# Side-chain swaps in a nanobody against a TfoX/Sxy family protein

The starting design was a 121-residue nanobody that sat against a helix and neighbouring loop of its target, a TfoX/Sxy family protein from Actinomycetes. All structures and binding outcomes here were computed, with no experiments behind them.

Target sequence: MVYSEDLADRVRATLGPRTPFDERKMFGGLAFLVGMRMAVAVAGNDLMVRVGTDGLAAALDRGAGPMAMGGRTMSGWVLVDGAQVADPDDLDAWLTTGVEVARAEPPRSPR

Starting binder: QVQLQESGGGLVQPGGSLRLSCAASGRTGDMITASWFRQAPGKEREFVAVASYIYDVTFYADSVQGRFTVSRDDAKNTVYLQMNSLKPEDTAVYYCAIRFRTSSGRSKRYWGQGTQVTVSS

In silico complex, binder last:
């Protein structure tokens, strides 16, 4: 399990004042859950963000990339490389997106 | 400072084609994304298309899929929207938006001022 502890700490510091969250280790990363739903995850030096199927176009327009895991396209998720979230305001904006989407969508069953 | 200028709009009959251009001038970094939006009278601005050059993917709104194509000429710092099989529902002001990498390694998005497309008999 390899993920940036610095980025994870920044996620904790940003989310902590705003909302209760849980952490869950996953293959290759660390997931952050709001309620029972994953909102974002740290994988390597990058941030995975839940954007929903309706949010994909806007997220790509913001510079995020498509997400695939285990050979499957993970529709409703995008990958944001670490350089794009080096600025605290940019990180905050992406975390806000993931948290708001996670609160609005029903949870998916883990596999 | 970067400025974007759209061109190529006009009046066209249903079934016709138009090619919009979006030329960037000024100092730019690498082009990260190019997007097209449109706004019809009395409606909210809506997404049309996005190309991500970092990830080499393109995504289109369902209403234009198969009819519209985004492309670019990197040497001219210009993005294109080819619009085929135009319908009256495509009537709108079309806006380009291009995101460029800045010297700090971040990015900034710039908007053009729009070009009118009218599809009418």
């Amino acid at each position: 399990m390899v993920y940036s502890e610095d980025l994870a700490d920044r996620v904790r510091a940003t989310l902590g004042p705003r909302t209760p969250f849980d952490e869950r280790k996953m293959f290759g990363g660390l997931a952050f859950l709001v309620g029972m739903r994953m909102a974002v995850a740290v994988a390597g030096n990058d941030l995975m963000v839940r954007v929903g199927t309706d949010g994909l176009a806007a997220a790509l327009d913001r510079g995020a990339g498509p997400m695939a895991m285990g050979g499957r396209t993970m529709s409703g998720w995008v990958l944001v490389d670490g350089a794009q979230v080096a600025d605290p305001d940019d990180l905050d904006a992406w975390l806000t997106t993931g948290v708001e989407v996670a609160r609005a969508e029903p949870p998916r069953s883990p596999r | 400072q970067v400025q974007l200028q759209e061109s190529g709009g006009g009046l066209v009959q249903p079934g016709g084609s138009l090619r919009l251009s979006c030329a960037a001038s000024g100092r730019t970094g690498d082009m990260i994304t190019a997007s097209w939006f449109r706004q019809a009278p009395g409606k909210e601005r809506e997404f049309v298309a996005v190309a991500s050059y970092i990830y080499d993917v393109t995504f289109y709104a369902d209403s234009v899929q198969g009819r519209f194509t985004v492309s670019r000429d990197d040497a001219k710092n210009t993005v294109y929207l080819q619009m085929n099989s135009l319908k009256p529902e495509d009537t709108a002001v079309y806006y380009c938006a291009i995101r460029f990498r800045t010297s700090s390694g971040r990015s900034k998005r710039y908007w053009g001022q729009g070009t009118q497309v009218t599809v009418s008999s």

Numbering is sequential along each chain, not by an antibody scheme.

Target Asp61 lay at the centre of the interface. Binder Ser35 hydrogen-bonded to it, Arg109 formed a salt bridge, Phe37 leaned against it, and Thr33 and Arg99 bonded to its backbone. The binder's CDR2 covered a largely nonpolar patch running from target Leu56 to Pro66, while Arg106 in CDR3 reached target Asp87 and Asp90. This design served as the first lead.

## Step 1: S52W and V57M

In CDR2, Ser52 grazed target Ala64, and Val57 rested on target Pro66. The swaps gave a predicted regression from the current lead. No reliable binding pose emerged, perhaps because the larger side chains crowded the target loop.

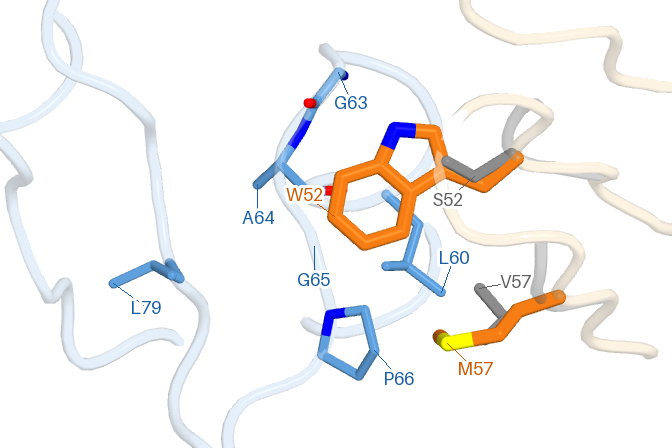
S52W and V57M are laid onto the earlier pose, with old side chains gray, new ones orange and target residues, including Ala64 and Pro66, blue. Dashes in these pictures mark polar contacts in a single prediction; a bond that most other predictions lack is treated as absent in the text.

## Step 2: V50N and R99W

Binder Val50 touched target Leu60, while Arg99 in CDR3 met target Arg62 and the Asp61 backbone. The expected effect on affinity was detrimental. The variant could not be placed with confidence. An amide may have suited the leucine poorly, or tryptophan may have failed to replace arginine's hydrogen bond.

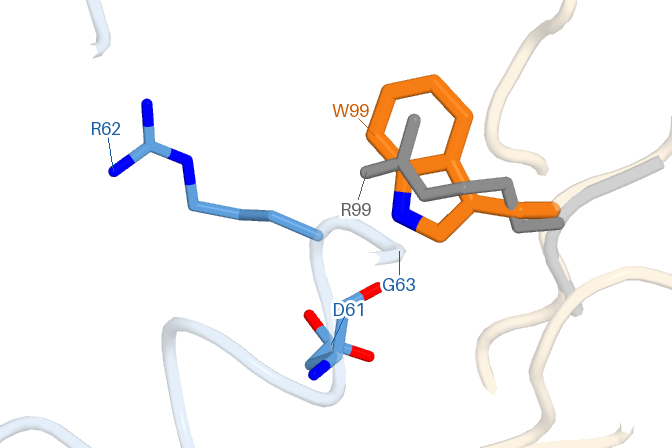
R99W is overlaid on the earlier pose beside target Asp61, Arg62 and Gly63.

## Step 3: R99V and R106Q

These CDR3 arginines had engaged the target's Asp61 backbone and its Asp87 and Asp90, respectively. Incorporating the swaps was predicted to reduce affinity. The pose became uncertain, possibly because valine offered neither the reach nor the hydrogen-bond donors of Arg99.

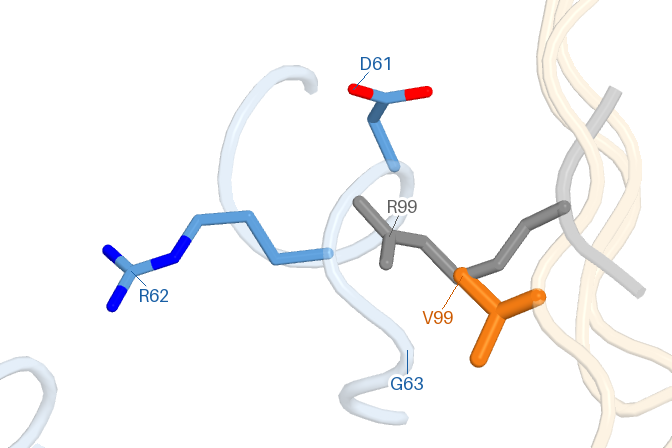
R99V is shown with target Asp61, Arg62 and Gly63.

## Step 4: T33P and I54T

Thr33 in CDR1 bonded to the target's Asp61 backbone, while Ile54 in CDR2 had no lasting contact. The computed verdict was an impaired binder. No dependable pose was found. Proline, which restricts the backbone, may have distorted CDR1.

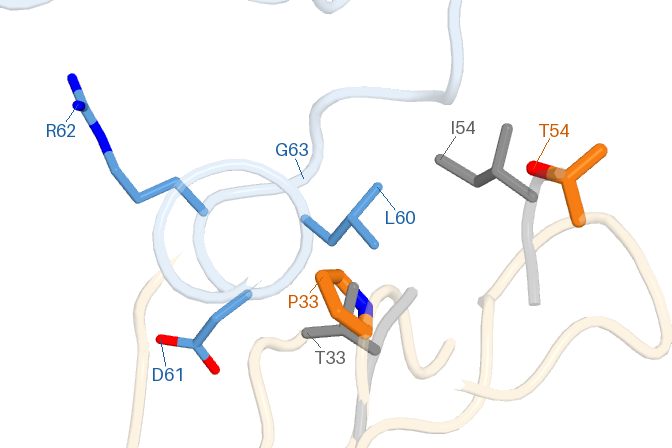
T33P and I54T are overlaid on the earlier pose near target Asp61 and Gly63.

## Step 5: Y55R and R109Q

Binder Tyr55 lay across target Ala64, Gly65 and Pro66, and binder Arg109 paired with target Asp61. The variant was expected to grip more loosely than the current lead. Its placement was unresolved, plausibly because it gave up both a flat packing surface and a salt bridge.

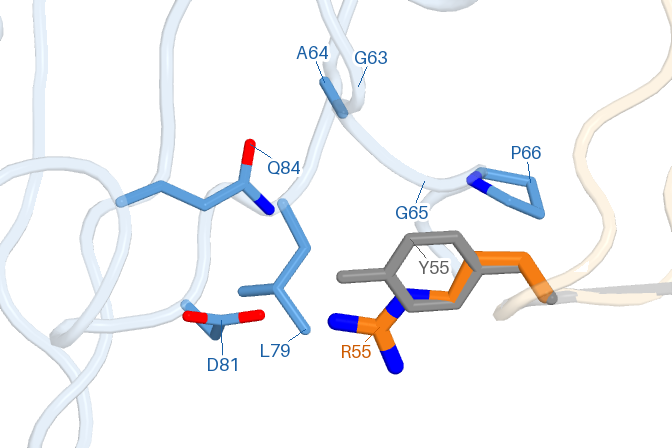
Y55R is overlaid on the earlier pose near target Ala64, Gly65 and Pro66.

## Step 6: T33I and S35Q

Both original CDR1 residues hydrogen-bonded to target Asp61. Replacing them gave a modelled regression from the current lead. No convincing pose remained, and the larger side chains may have overfilled the space around the aspartate.

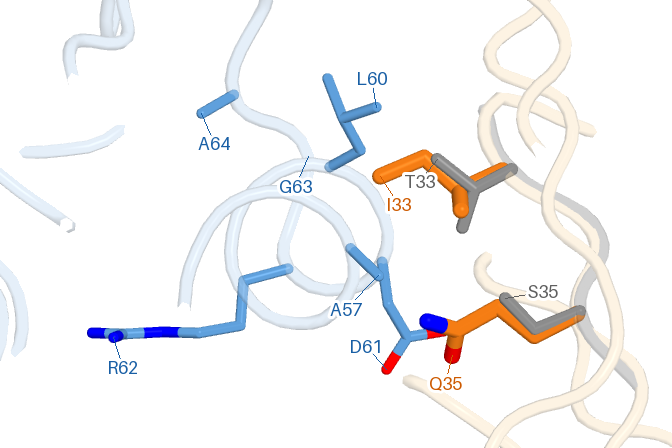
T33I and S35Q are overlaid on the earlier pose near target Leu60 and Asp61.

## Step 7: Y55G and R106S

Binder Tyr55 covered the target loop around Gly65, and binder Arg106 paired with target Asp87 and Asp90. The predicted effect on affinity was unfavorable. The variant had no clear pose, perhaps because such small residues left both patches uncovered.

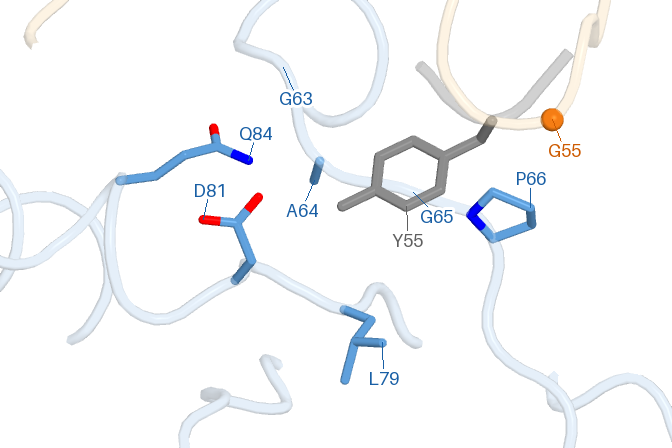
Y55G is overlaid on the earlier pose near target Ala64, Gly65 and Pro66.

## Step 8: T33S and R106T

Binder Thr33 held the target's Asp61 backbone, and binder Arg106 reached the acidic pair. Incorporating these swaps was expected to lower affinity. The resulting pose was unreliable. Serine kept a hydroxyl, so threonine's short reach at 106 was a possible cause, though neither swap was isolated.

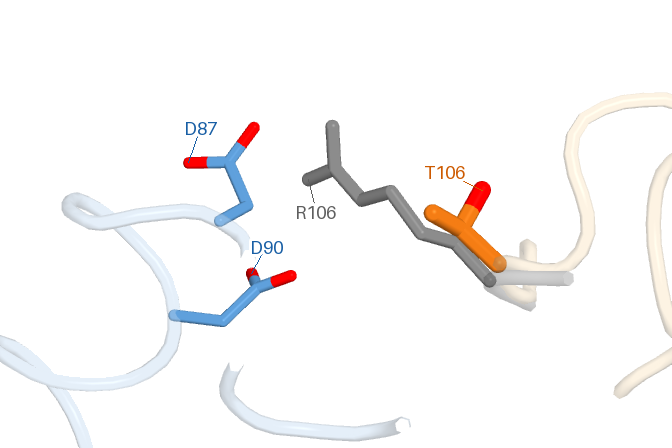
R106T is overlaid on the earlier pose beside target Asp87 and Asp90.

## Step 9: V57I and R109V

Binder Val57 touched target Pro66, and binder Arg109 formed a salt bridge with target Asp61. The modelled verdict was a poorer binder. No firm placement emerged. Losing the charge seemed a likelier cause than slightly enlarging position 57, consistent with step 5.

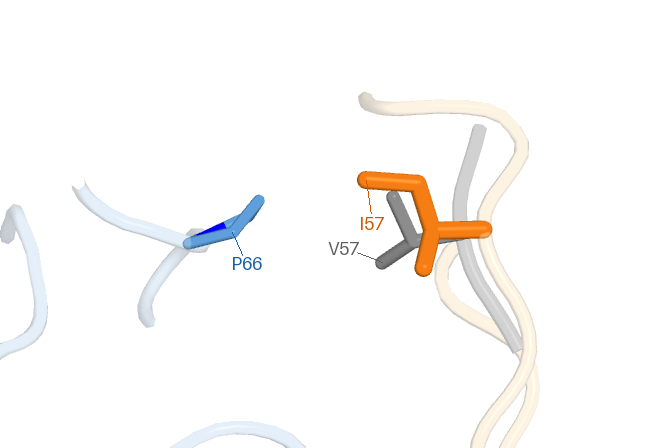
V57I is overlaid on the earlier pose beside target Pro66.

## Step 10: S104G and R106S

In CDR3, Ser104 had no steady partner, while Arg106 met target Asp87 and Asp90. With these swaps, the predicted grip was looser than that of the current lead, which remained the starting design. The pose was uncertain. Serine may have been too short, or glycine may have made the loop too flexible.

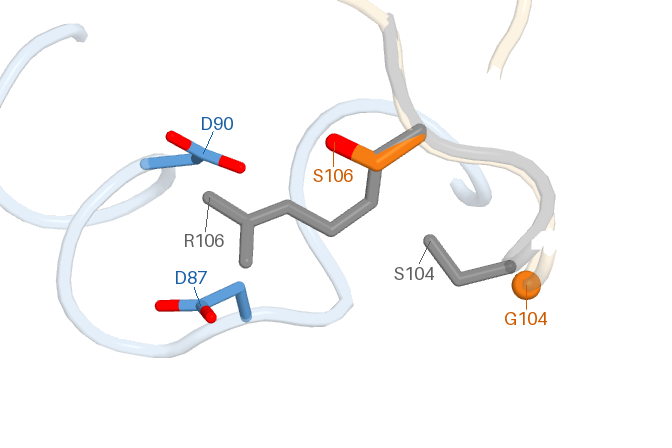
S104G and R106S are overlaid on the earlier pose with target Asp87 and Asp90.

## Step 11: S52N and R106Y

Binder Ser52 only brushed target Ala64, whereas binder Arg106 made salt bridges to target Asp87 and Asp90. The pair gave a predicted improvement on the current lead, and both swaps were kept.

Asn52 hydrogen-bonded to the backbone of target Leu60 and Ala64. Tyr106 lay against target Gly63 and Gln84, hydrogen-bonding to the latter. Elsewhere, binder Ile54 reached target Gly63. Around target Asp61, binder Arg99 gained a salt bridge and Thr33 gained packing, while Arg109 lost its packing.

Asparagine's amide probably reached backbone groups that serine could not. The salt bridges at 106 thus appeared replaceable when a large side chain found other partners, although neither swap could be credited alone.

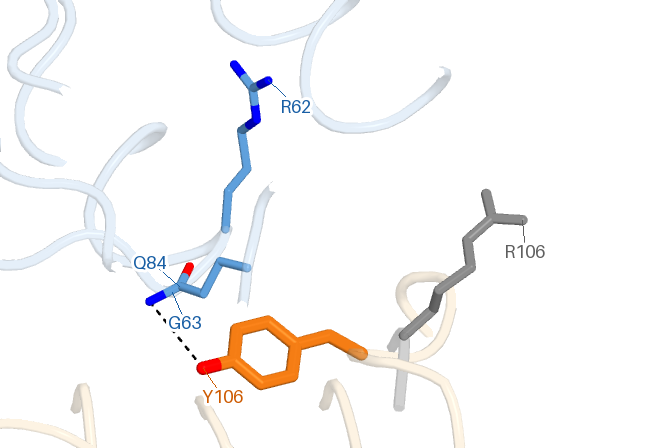
R106Y is shown with the old binder laid onto the new pose, near target Arg62, Gly63 and Gln84.

## Step 12: F59M and K108E

Phe59 in CDR2 rested on target Leu56, Ala57 and Leu60, while Lys108 in CDR3 had no regular contact. The expected effect on affinity was beneficial, and the variant became the current lead.

Met59 covered the same residues, Glu108 found no stable partner, and binder Arg99 stopped touching target Arg62. Flexible methionine may have fitted the helix better than a rigid ring, but the contacts did not explain the gain.

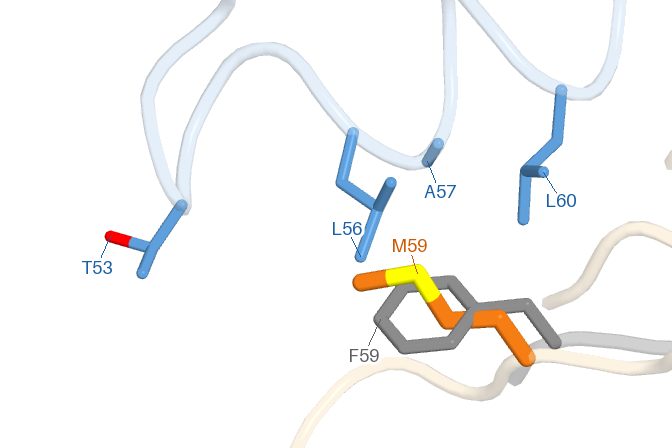
F59M is shown with target Thr53, Leu56, Ala57 and Leu60.

## Step 13: I54T and M59F

Binder Ile54 now touched target Gly63, and binder Met59 covered the target's leucine patch. Incorporating the swaps was predicted to reduce affinity sharply, so neither was kept. No trustworthy pose survived. This fitted a preference for methionine at 59, but I54T had also appeared in the setback at step 4, and either swap could have been responsible.

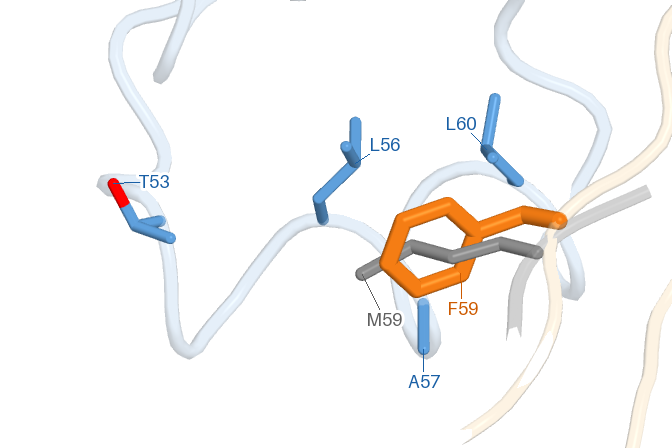
M59F is shown with target Thr53, Leu56, Ala57 and Leu60.

## Step 14: T33A and R101P

Binder Thr33 pressed against target Asp61 and hydrogen-bonded to its backbone and side chain. Arg101 in CDR3 had no persistent contact. The computed verdict was an improved binder, and both swaps entered the current lead.

Ala33 still touched Asp61 without those bonds, and Pro101 made no steady contact. Binder Asn52 gained packing against target Leu60, binder Arg99 regained target Arg62, and binder Tyr106 added a backbone hydrogen bond with target Asp90. Alanine may have let the surfaces settle closer, or proline may have stiffened CDR3. Either way, the threonine hydroxyl appeared dispensable.

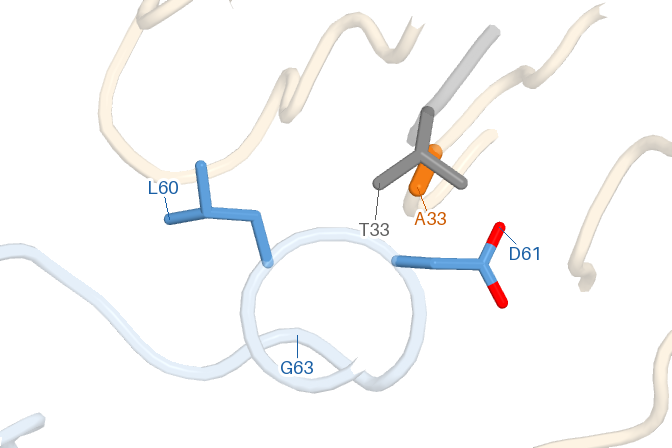
T33A is shown with target Leu60, Asp61 and Gly63.

## Step 15: A33I and Y106R

Binder Ala33 touched target Asp61, and binder Tyr106 engaged target Gln84 and Asp90. The variant was expected to hold the target less tightly than the current lead and was set aside.

Ile33 still met Asp61, and Arg106 recovered its salt bridges to target Asp87 and Asp90. However, binder Arg99 lost its salt bridge to Asp61, and binder Val50 and Asn52 lost packing against target Ala57 and Leu60, respectively. Isoleucine's bulk may have wedged the centre apart, costing more than charge pairs at the edge returned.

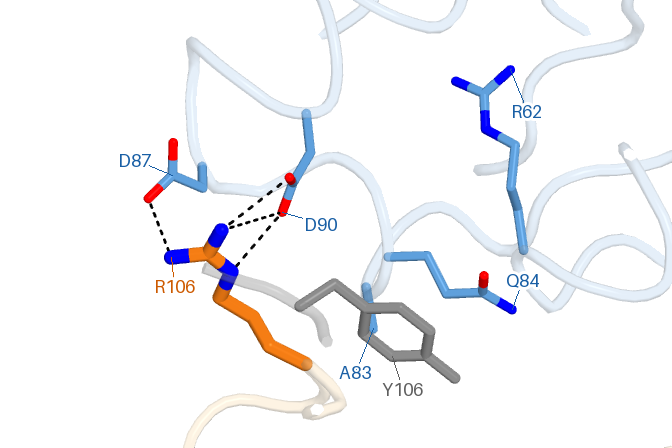
Y106R is shown near target Gln84, Asp87 and Asp90.

## Step 16: N52G and S107D

Binder Asn52 bonded to the backbone of target Leu60 and Ala64, while Ser107 in CDR3 skimmed target Arg62. The swaps gave a large predicted regression from the current lead and were dropped. No credible pose remained. Losing the amide's hydrogen bonds was a likely cause, though adding negative charge near an acidic site may also have hurt.

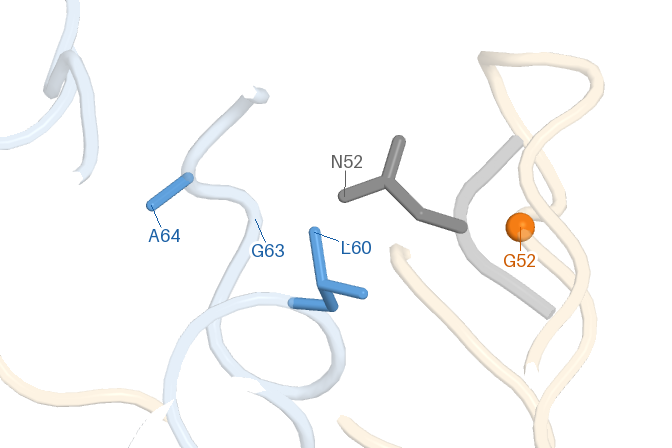
N52G is overlaid on the earlier pose beside target Leu60, Gly63 and Ala64.

## The final design

The best design came from step 14 and carried T33A, S52N, F59M, R101P, R106Y and K108E. It was predicted to bind far better than the start, with a confidently modelled interface.

Final binder: QVQLQESGGGLVQPGGSLRLSCAASGRTGDMIAASWFRQAPGKEREFVAVANYIYDVTMYADSVQGRFTVSRDDAKNTVYLQMNSLKPEDTAVYYCAIRFPTSSGYSERYWGQGTQVTVSS

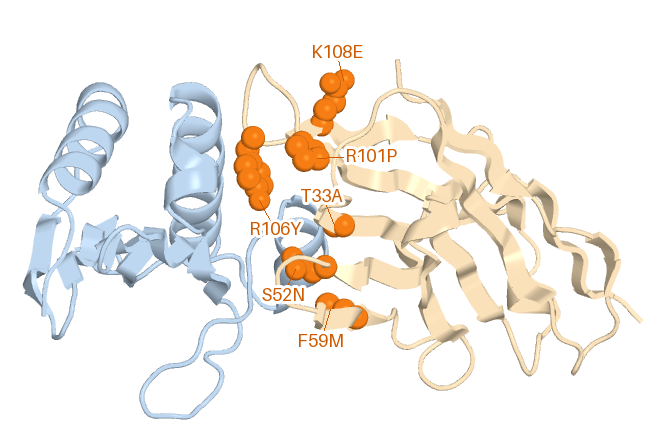
The final complex is shown with the target pale blue, the binder pale orange and side chains changed from the start as orange spheres.

## What this target wanted from a binder

The predictions favored surrounding target Asp61 with a small hydrogen-bonding residue at binder position 35, arginines at 99 and 109, and a compact alanine at 33. In CDR2, they favored an amide at 52 to bond with the target backbone. Binder Phe47, Val50 and Met59 supplied nonpolar cover for the target helix, while Ile54, Tyr55 and Val57 covered the adjoining loop. At binder position 106, the favored designs placed tyrosine against target Gln84. Binder Pro101 and Glu108 accompanied gains without a clear interface role.

The predictions disfavored variants that added bulk at 33 or 35, removed the charge at 99 or 109, replaced Tyr55, or put threonine at 54, glycine or tryptophan at 52, or a smaller polar residue at 106. Because every step paired two swaps, each preference at a single position remained an inference.